Student: One phenylalanine stands out at this site, the only residue there on a strand, amid loops and helices. The target is the phenylpyruvate tautomerase PptA from Natranaerovirga: MPLISSYVSTSLDEQKKETLKTEFGKIITTIPGKTEKSLMLTFQDNISTYFRGDQTDCSYLEVKLFGSADKEYKAQLVEKLTACVASNCNIPSENIYITVSEIFDWSSNGQLLEKK

The starting design is a 63-residue minibinder: NNSSEEEREQKIAQLRDTREVIQTLQSNLSQVDFEFERKDTIESIRDSRKEFPRLVEELAAIQ

In silico complex, binder last:
């Protein structure tokens, strides 16, 4: 169960969101056990954002993963996500923040998932 | 001309991406501990393999 929430200071039209959706679905498989089958994506564009004291083209991605994942896989994930957003949204990679959280109390269909 | 070549290159990239996703999912399978994630992984492999012949047909249709 992964969730990626994307906050982008610039505009995302529907075609761009579709492209990011397709690419993120492929990229999430970097984490063993994560697939597009359980991936949730949200996109918010034109978000008023101050980065380093200025309004500049930037993005923040909040990644939540059910369970734990090795640091090496998380490092590859953020590298691929950063490249994808930078290329498709024309945002310098140095203006992209990503956080990755391991979440152990995750509910689907009204039930908490068990770690095992 | 160049338009057809670009369209063909896009389809070839899609085929390569699909193959890479299948290989990644297969290599991940031994590391997946949760049964529901293992089922999702197996199903994703199956769905990606179905995509392959469709993409091949689309590539062959490009002039």
């Amino acid at each position: 169960m992964p969730l990626i929430s994307s906050y982008v200071s610039t505009s995302l039209d529907e075609q761009k969101k579709e492209t990011l959706k397709t690419e993120f679905g492929k990229i999430i498989t970097t984490i063993p056990g994560k697939t597009e089958k359980s991936l949730m994506l949200t996109f918010q564009d034109n978000i008023s954002t101050y980065f380093r004291g200025d309004q500049t083209d930037c993005s923040y991605l909040e990644v939540k993963l059910f369970g734990s994942a090795d640091k090496e896989y998380k490092a590859q994930l953020v590298e691929k996500l950063t490249a994808c957003v930078a290329s498709n949204c024309n945002i310098p990679s140095e203006n992209i923040y990503i956080t990755v959280s391991e979440i152990f109390d995750w509910s689907s269909n009204g039930q908490l998932l068990e770690k095992k | 001309n160049n338009s057809s070549e670009e369209e063909r290159e896009q389809k070839i990239a899609q085929l390569r991406d699909t193959r890479e996703v299948i290989q990644t999912l297969q290599s991940n399978l031994s590391q997946v501990d949760f049964e529901f994630e293992r089922k999702d992984t197996i199903e994703s492999i199956r769905d990606s393999r179905k995509e392959f012949p469709r993409l091949v047909e689309e590539l062959a249709a490009i002039q």

Tutor: That phenylalanine is the target's F66. The binder meets the site with two helices and their connecting loop. All structures and outcomes here are computed, and none is measured.

Student: The binder's F36 rests against target M1 and F66. Its E37 touches target G33, hydrogen-bonds to M1's backbone and forms a salt bridge with K34. What do F36M and E37H do to affinity?

Tutor: They lower predicted affinity sharply, leaving no reliable pose. Losing the aromatic ring, the negative charge or both could be responsible.

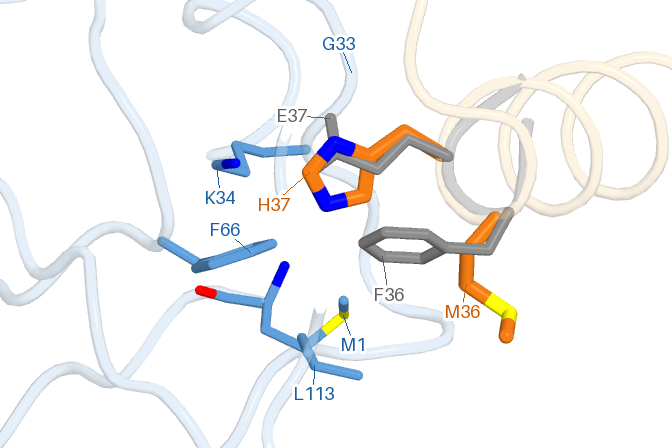
E37H and F36M near target M1, K34 and F66, with old side chains gray, new ones orange and target residues blue. Only one of the repeated predictions is pictured each time, with dashes for its possible hydrogen bonds; the text goes by what most predictions agree on, which may be fewer bonds.

Student: Do D33K and D40E improve or worsen binding? The binder's D33, in the loop, has no lasting contact, and D40 lies against target K37.

Tutor: They improve predicted binding, making this the working design. K33 grazes target S68, E40 keeps K37 and adds a hydrogen bond to target S38, and F36 now reaches target L113. Glutamate's extra length may help, though either substitution could contribute.

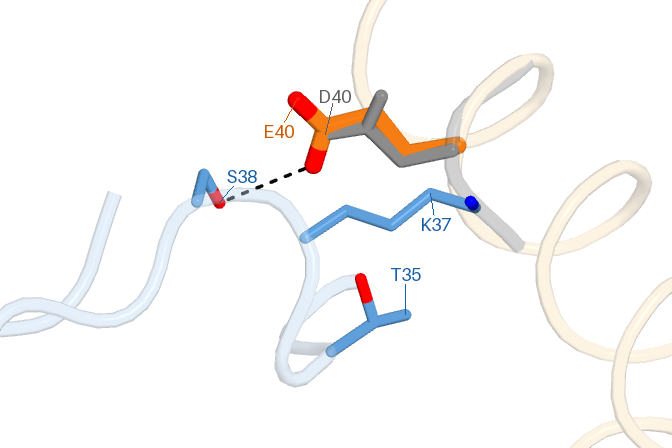
D40E beside target T35, K37 and S38.

Student: The binder's N28 hydrogen-bonds to target T29's backbone and touches P32, while E37 pairs with target K34. Does binding go down with N28L and E37Y?

Tutor: Yes, steeply in the prediction, and no convincing complex forms. Leucine's side chain cannot hydrogen-bond, and tyrosine cannot supply a salt bridge.

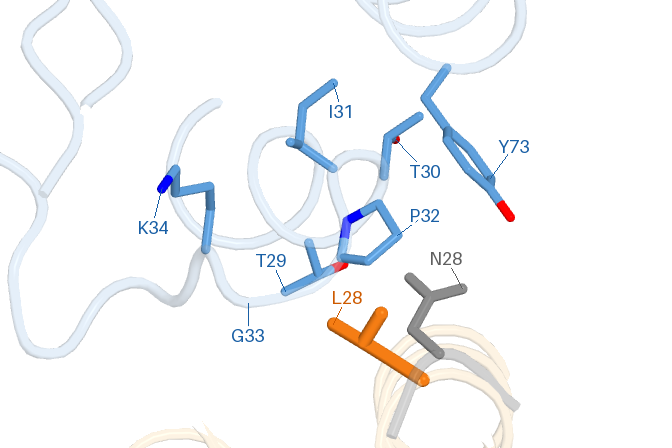
N28L overlaid on the earlier pose, near target T29 and P32.

Student: What about Q31M, V32F, F36L and E40W? The old residues touch, in order, target P32, G33, the M1, F66 and L113 patch, and K37 with S38.

Tutor: Predicted affinity falls a long way, and the binder has no dependable placement. Bulkier rings at 32 and 40 may crowd the interface, but the four effects cannot be separated.

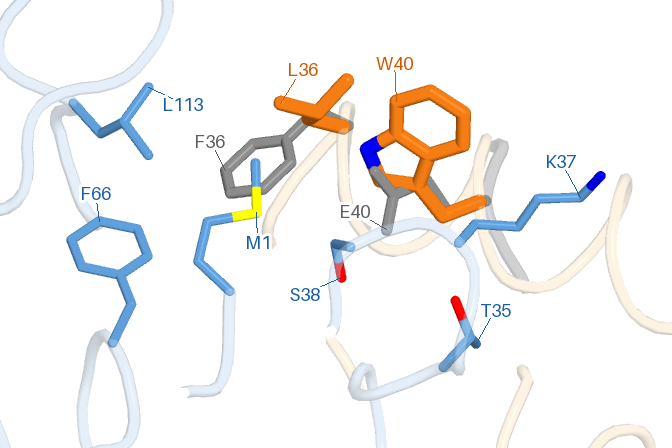
E40W and F36L near target K37, S38, F66 and L113.

Student: Are F36Y and E40K better or worse, given F36's hydrophobic patch and E40's contacts with target K37 and S38?

Tutor: Much worse for modelled binding, with no trustworthy pose. Tyrosine brings a hydroxyl to nonpolar neighbors, and lysine puts positive charge beside target K37. Either might be costly.

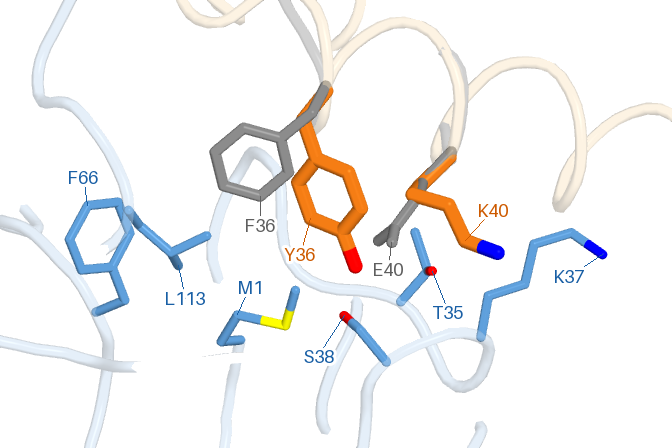
E40K and F36Y overlaid on the earlier pose, near target K37 and F66.

Student: Does binding drop with V21P, F36Y, T41R and E43L? V21 leans on target K26, F36 on its patch and E43 on target K37, while T41 skims target G33 and T35.

Tutor: Yes, the predicted drop is large, and the pose is unresolved. Proline may disrupt the first helix, and the other changes alter polarity and charge.

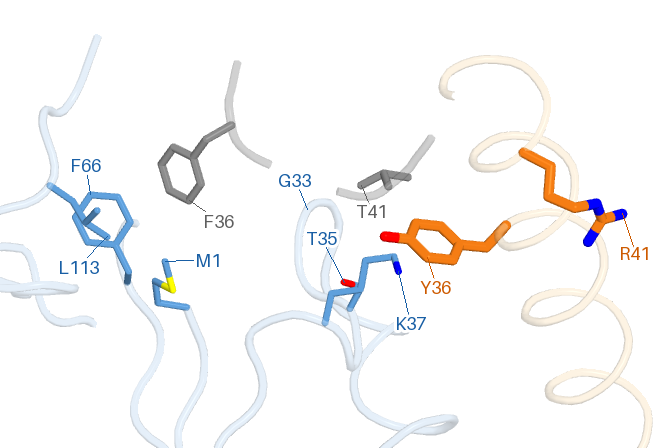
F36Y and T41R overlaid on the earlier pose, near target F66, G33 and T35.

Student: The binder's D17 forms a salt bridge with target K26, close to the like-charged E23. Its F34 contacts target F66, G67 and K115. What do D17P and F34Y do?

Tutor: They greatly reduce expected affinity, and no clear binding mode emerges. Proline removes the bridging charge and lacks the backbone NH a helix uses, although this pair alone cannot assign blame.

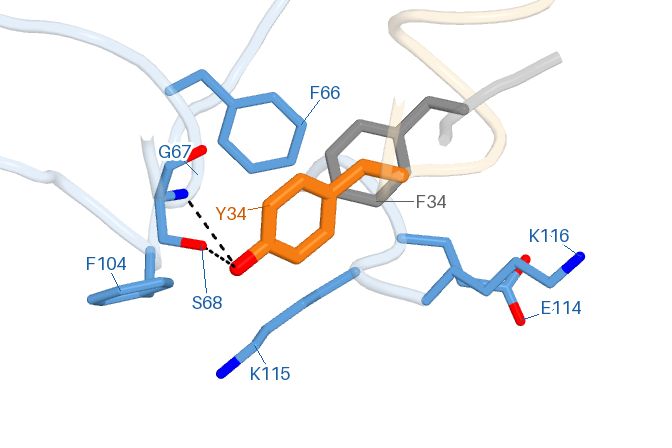
F34Y beside target F66, G67, S68 and K115.

Student: Does F34Y with Q31K help or hurt? Q31 touches target P32, and F34 sits as before.

Tutor: It helps predicted binding, and this becomes the working design. K31 keeps P32, while Y34 retains the ring's contacts and hydrogen-bonds to target S68's backbone. The binder's K33 gains a salt bridge with target D70, E35 a backbone-to-backbone hydrogen bond with target K116, and E37 closer contact with target K34. The hydroxyl may steady the loop, and D17P now looks the likelier cause of the previous loss.

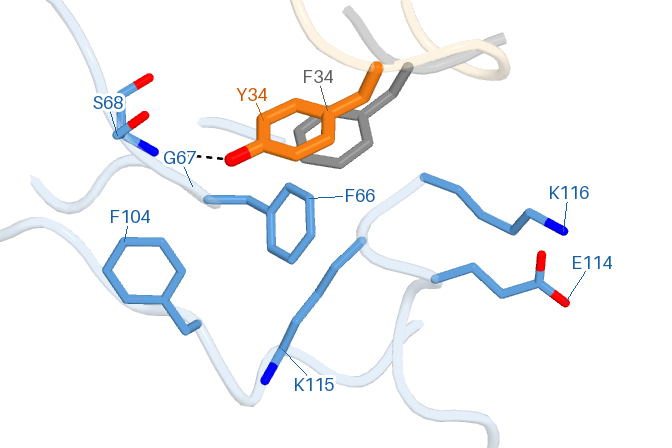
F34Y with target F66, G67, S68 and K116.

Student: The binder's E6, S48, F52 and P53 have no persistent target contacts. Does binding decline with E6R, S48N, F52Y and P53V?

Tutor: No, it is predicted to rise, so the working design takes all four. None of the new residues holds the target either. Y34 adds contact with target K116, while F36 loses target M1 and S44 loses its hydrogen bond to target T35. The contacts do not explain the gain, though replacing proline might steady the second helix.

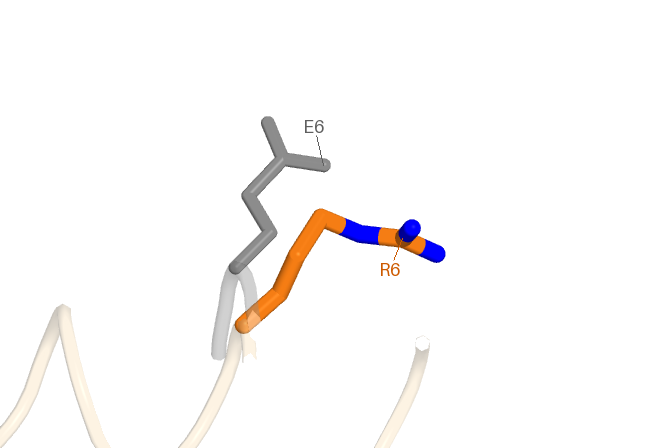
E6R, with no target residue close enough to draw.

Student: How do V32F, K33A, E35N and F36L affect affinity? V32 touches target G33, K33 bonds to S68 and D70, E35 to K116's backbone, and F36 lies on F66 and L113.

Tutor: Computed affinity plunges, with no settled pose. Alanine cannot make K33's polar bonds, and the changed shapes at 32 and 36 may fit poorly.

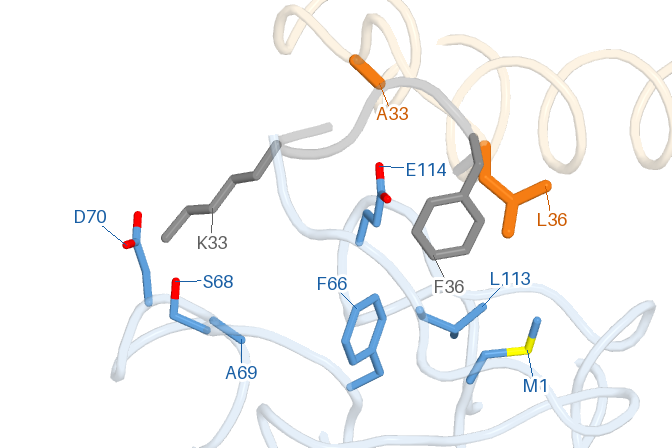
F36L and K33A near target F66, L113, S68 and D70.

Student: E35 bonds to target K116 through its backbone, and E43 rests on target K37. Do E35D and E43T improve or worsen things?

Tutor: Neither; predicted binding is about level, and the working design stays. D35 keeps the bond and also nestles against K116, while T43 still touches K37. A backbone bond can survive a side-chain change, and position 43 apparently does not need its charge here.

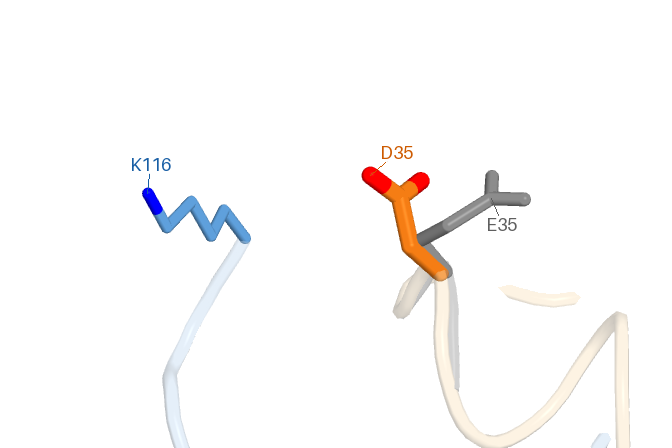
E35D beside target K116.

Student: Is binding weaker with F36K and E37I? F36 covers target F66 and L113, and E37 meets target G33 and K34.

Tutor: Yes, far weaker in the prediction, without a credible pose. The pair puts charge on a hydrophobic patch and takes it out of a salt bridge, plausibly mismatching both.

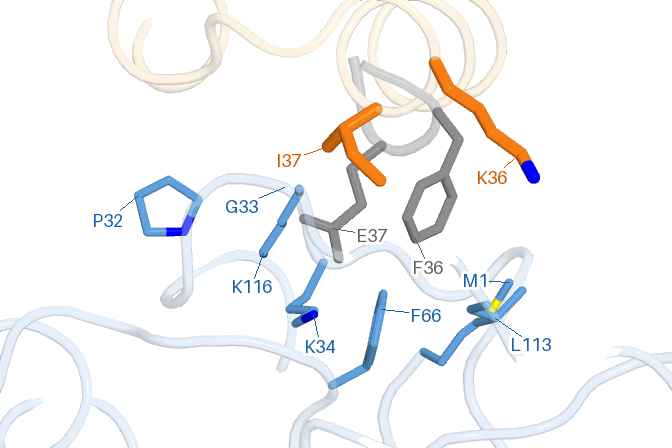
E37I and F36K near target K34, F66 and L113.

Student: Y34 spans target F66, G67, K115 and K116 and bonds to S68, with F36 on F66 and L113. What do Y34T and F36L do?

Tutor: They cut predicted affinity heavily. T34 touches only target K116, and L36 just brushes M1. The binder also loses its hydrogen bonds from K33 to S68 and from E35 to K116, plus E37's packing against K34. Smaller side chains seem to leave target F66 uncovered and loosen the loop.

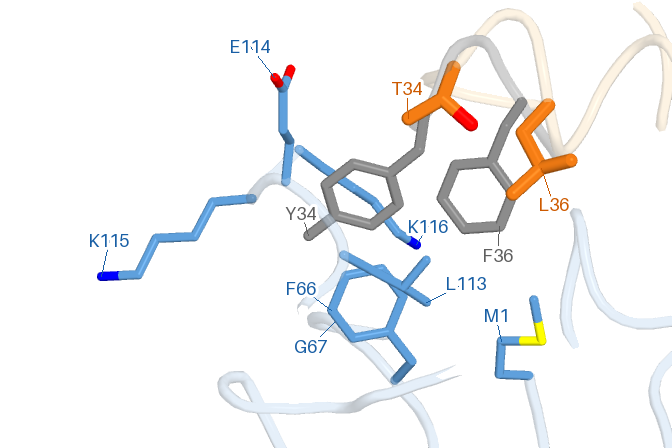
Y34T and F36L near target M1, F66 and K116.

Student: Do N28Q and D47S strengthen or weaken binding? N28 holds target T29's backbone and touches P32, and D47 forms a salt bridge with target K37.

Tutor: They weaken modelled binding greatly. Q28 keeps P32, which V32 now touches too, but bonds to target T30's backbone instead. S47 hardly reaches target K37, and E43 loses it. The shifted hydrogen bond, the missing charge or both may matter.

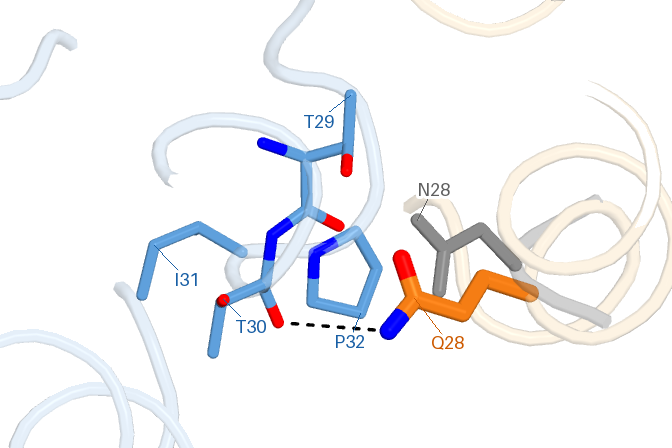
N28Q beside target T29, T30 and P32.

Student: Does binding fall with K33E, Y34G, F36L and E40H? K33 bonds to target S68 and D70, both rings lie on F66, and E40 touches K37 and bonds to T35 and S38.

Tutor: Yes, predicted binding falls. E33 moves to target K116, which G34 scarcely touches, while L36 rests on M1 and H40 keeps only K37. The binder's E35 loses its backbone bond, and S44 loses target K37. New hydrogen bonds from K31 to target Y73 and from E37 to M1's backbone may soften the loss, which is smaller than with Y34T and F36L.

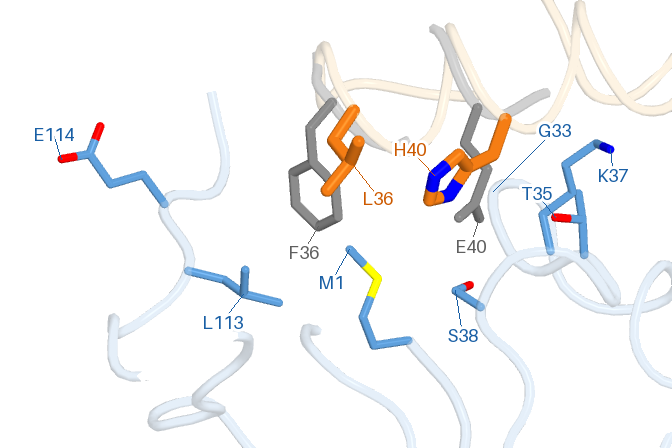
E40H and F36L near target M1, T35, K37 and S38.

Student: What is the effect of N28S and E37I, where N28 bonds to target T29 and E37 pairs with target K34?

Tutor: Expected affinity is much lower, and the placement is uncertain. Serine may be too short to reach T29, and isoleucine offers the lysine no charge.

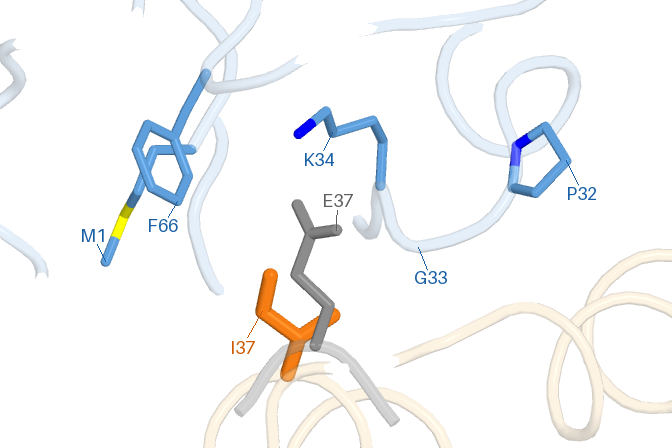
E37I near target G33 and K34.

Student: Are V21L, E35G, E40P and D47I a gain or a loss? V21 touches target K26, E35 bonds to K116, E40 to T35 and S38, and D47 to K37.

Tutor: A large predicted loss, with no firm pose. Glycine and proline could destabilize the second helix, and both acids at 40 and 47, facing target K37, disappear.

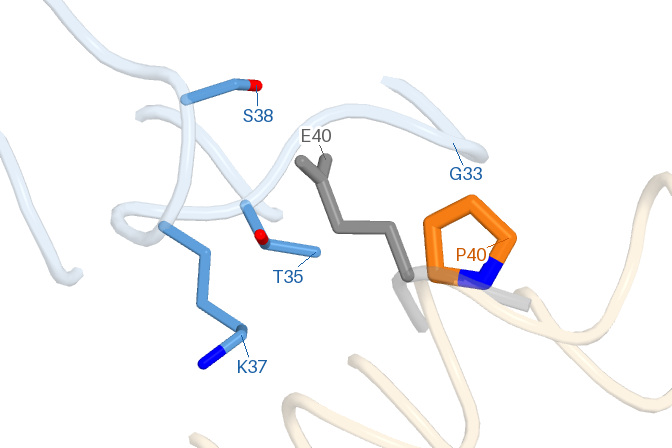
E40P overlaid on the earlier pose, near target T35, K37 and S38.

Student: E37 sits against target G33 and K34, and T41 only grazes G33 and T35. Do E37I and T41Y lower binding?

Tutor: Yes, severely in the prediction, and no reliable complex appears. The missing salt bridge is a recurring suspect, though tyrosine might also crowd the target's loop.

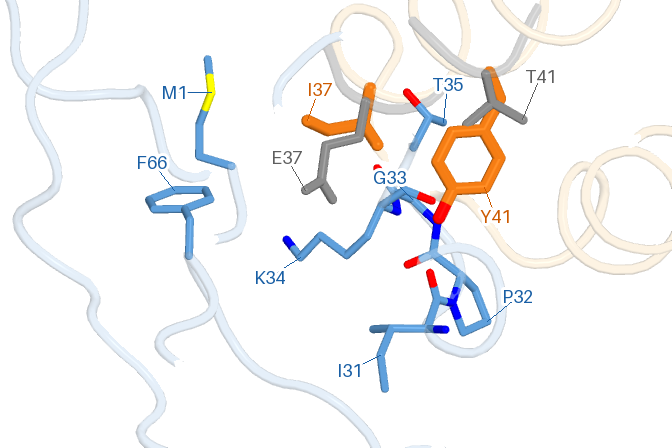
E37I and T41Y overlaid on the earlier pose, near target G33, K34 and T35.

Student: What do Y34W and E37M do to affinity? Y34 lies along target F66 and bonds to S68, and E37 pairs with target K34.

Tutor: They lower predicted affinity substantially. W34 touches target F66, E114 and K115, and M37 touches G33 and F66. K31 gains a hydrogen bond to target Y73, and V32 reaches P32. But the bonds to target S68, D70, K34 and K116 vanish, suggesting that hydrophobic contact cannot replace this polar network.

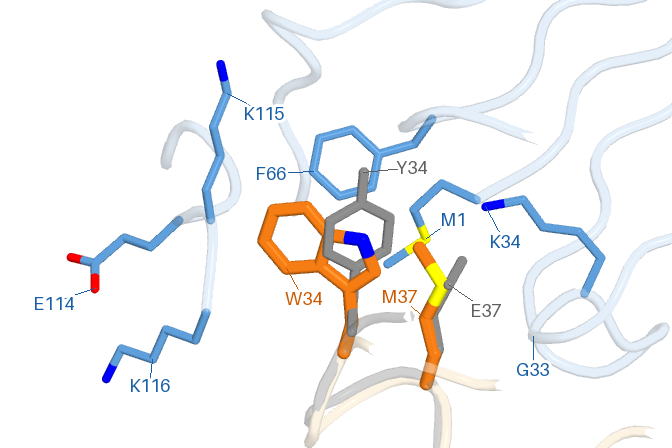
Y34W and E37M near target K34, F66, E114 and K115.

Student: Which design comes out best?

Tutor: The one carrying E6R, Q31K, D33K, F34Y, D40E, S48N, F52Y and P53V. It has a confidently modelled interface and is predicted to bind far better than the start: NNSSEREREQKIAQLRDTREVIQTLQSNLSKVKYEFERKETIESIRDNRKEYVRLVEELAAIQ

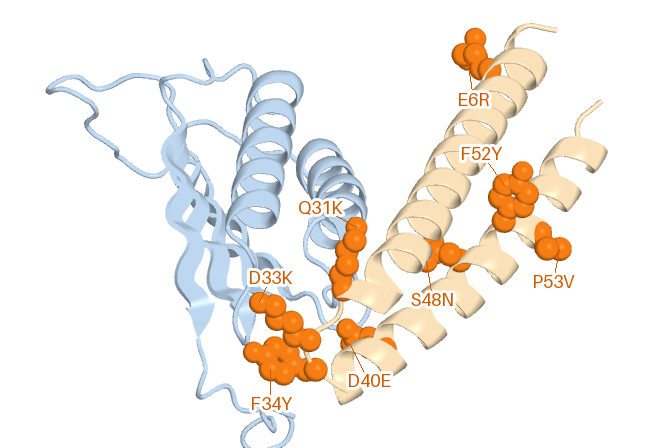
The final complex, target pale blue and binder pale orange, with side chains that differ from the start as orange spheres.

Student: So what does this target want from a binder?

Tutor: The predictions favor two aromatic rings on target F66: tyrosine at binder position 34, also bonding to S68's backbone, and phenylalanine at 36, reaching L113. They favor lysine at 33 for target D70, glutamate at 37 for target K34, and acids at 40 and 47 around target K37, with E40 also bonding to T35 and S38. On the first helix, they favor keeping D17 and V21 against target K26, and N28 bonded to T29's backbone. Positions 35 and 43 tolerate aspartate and threonine.

They disfavor new prolines in the helices, small residues at 34, and replacing N28, F36 or E37. Every substitution came with others, so these preferences for individual positions remain inferences.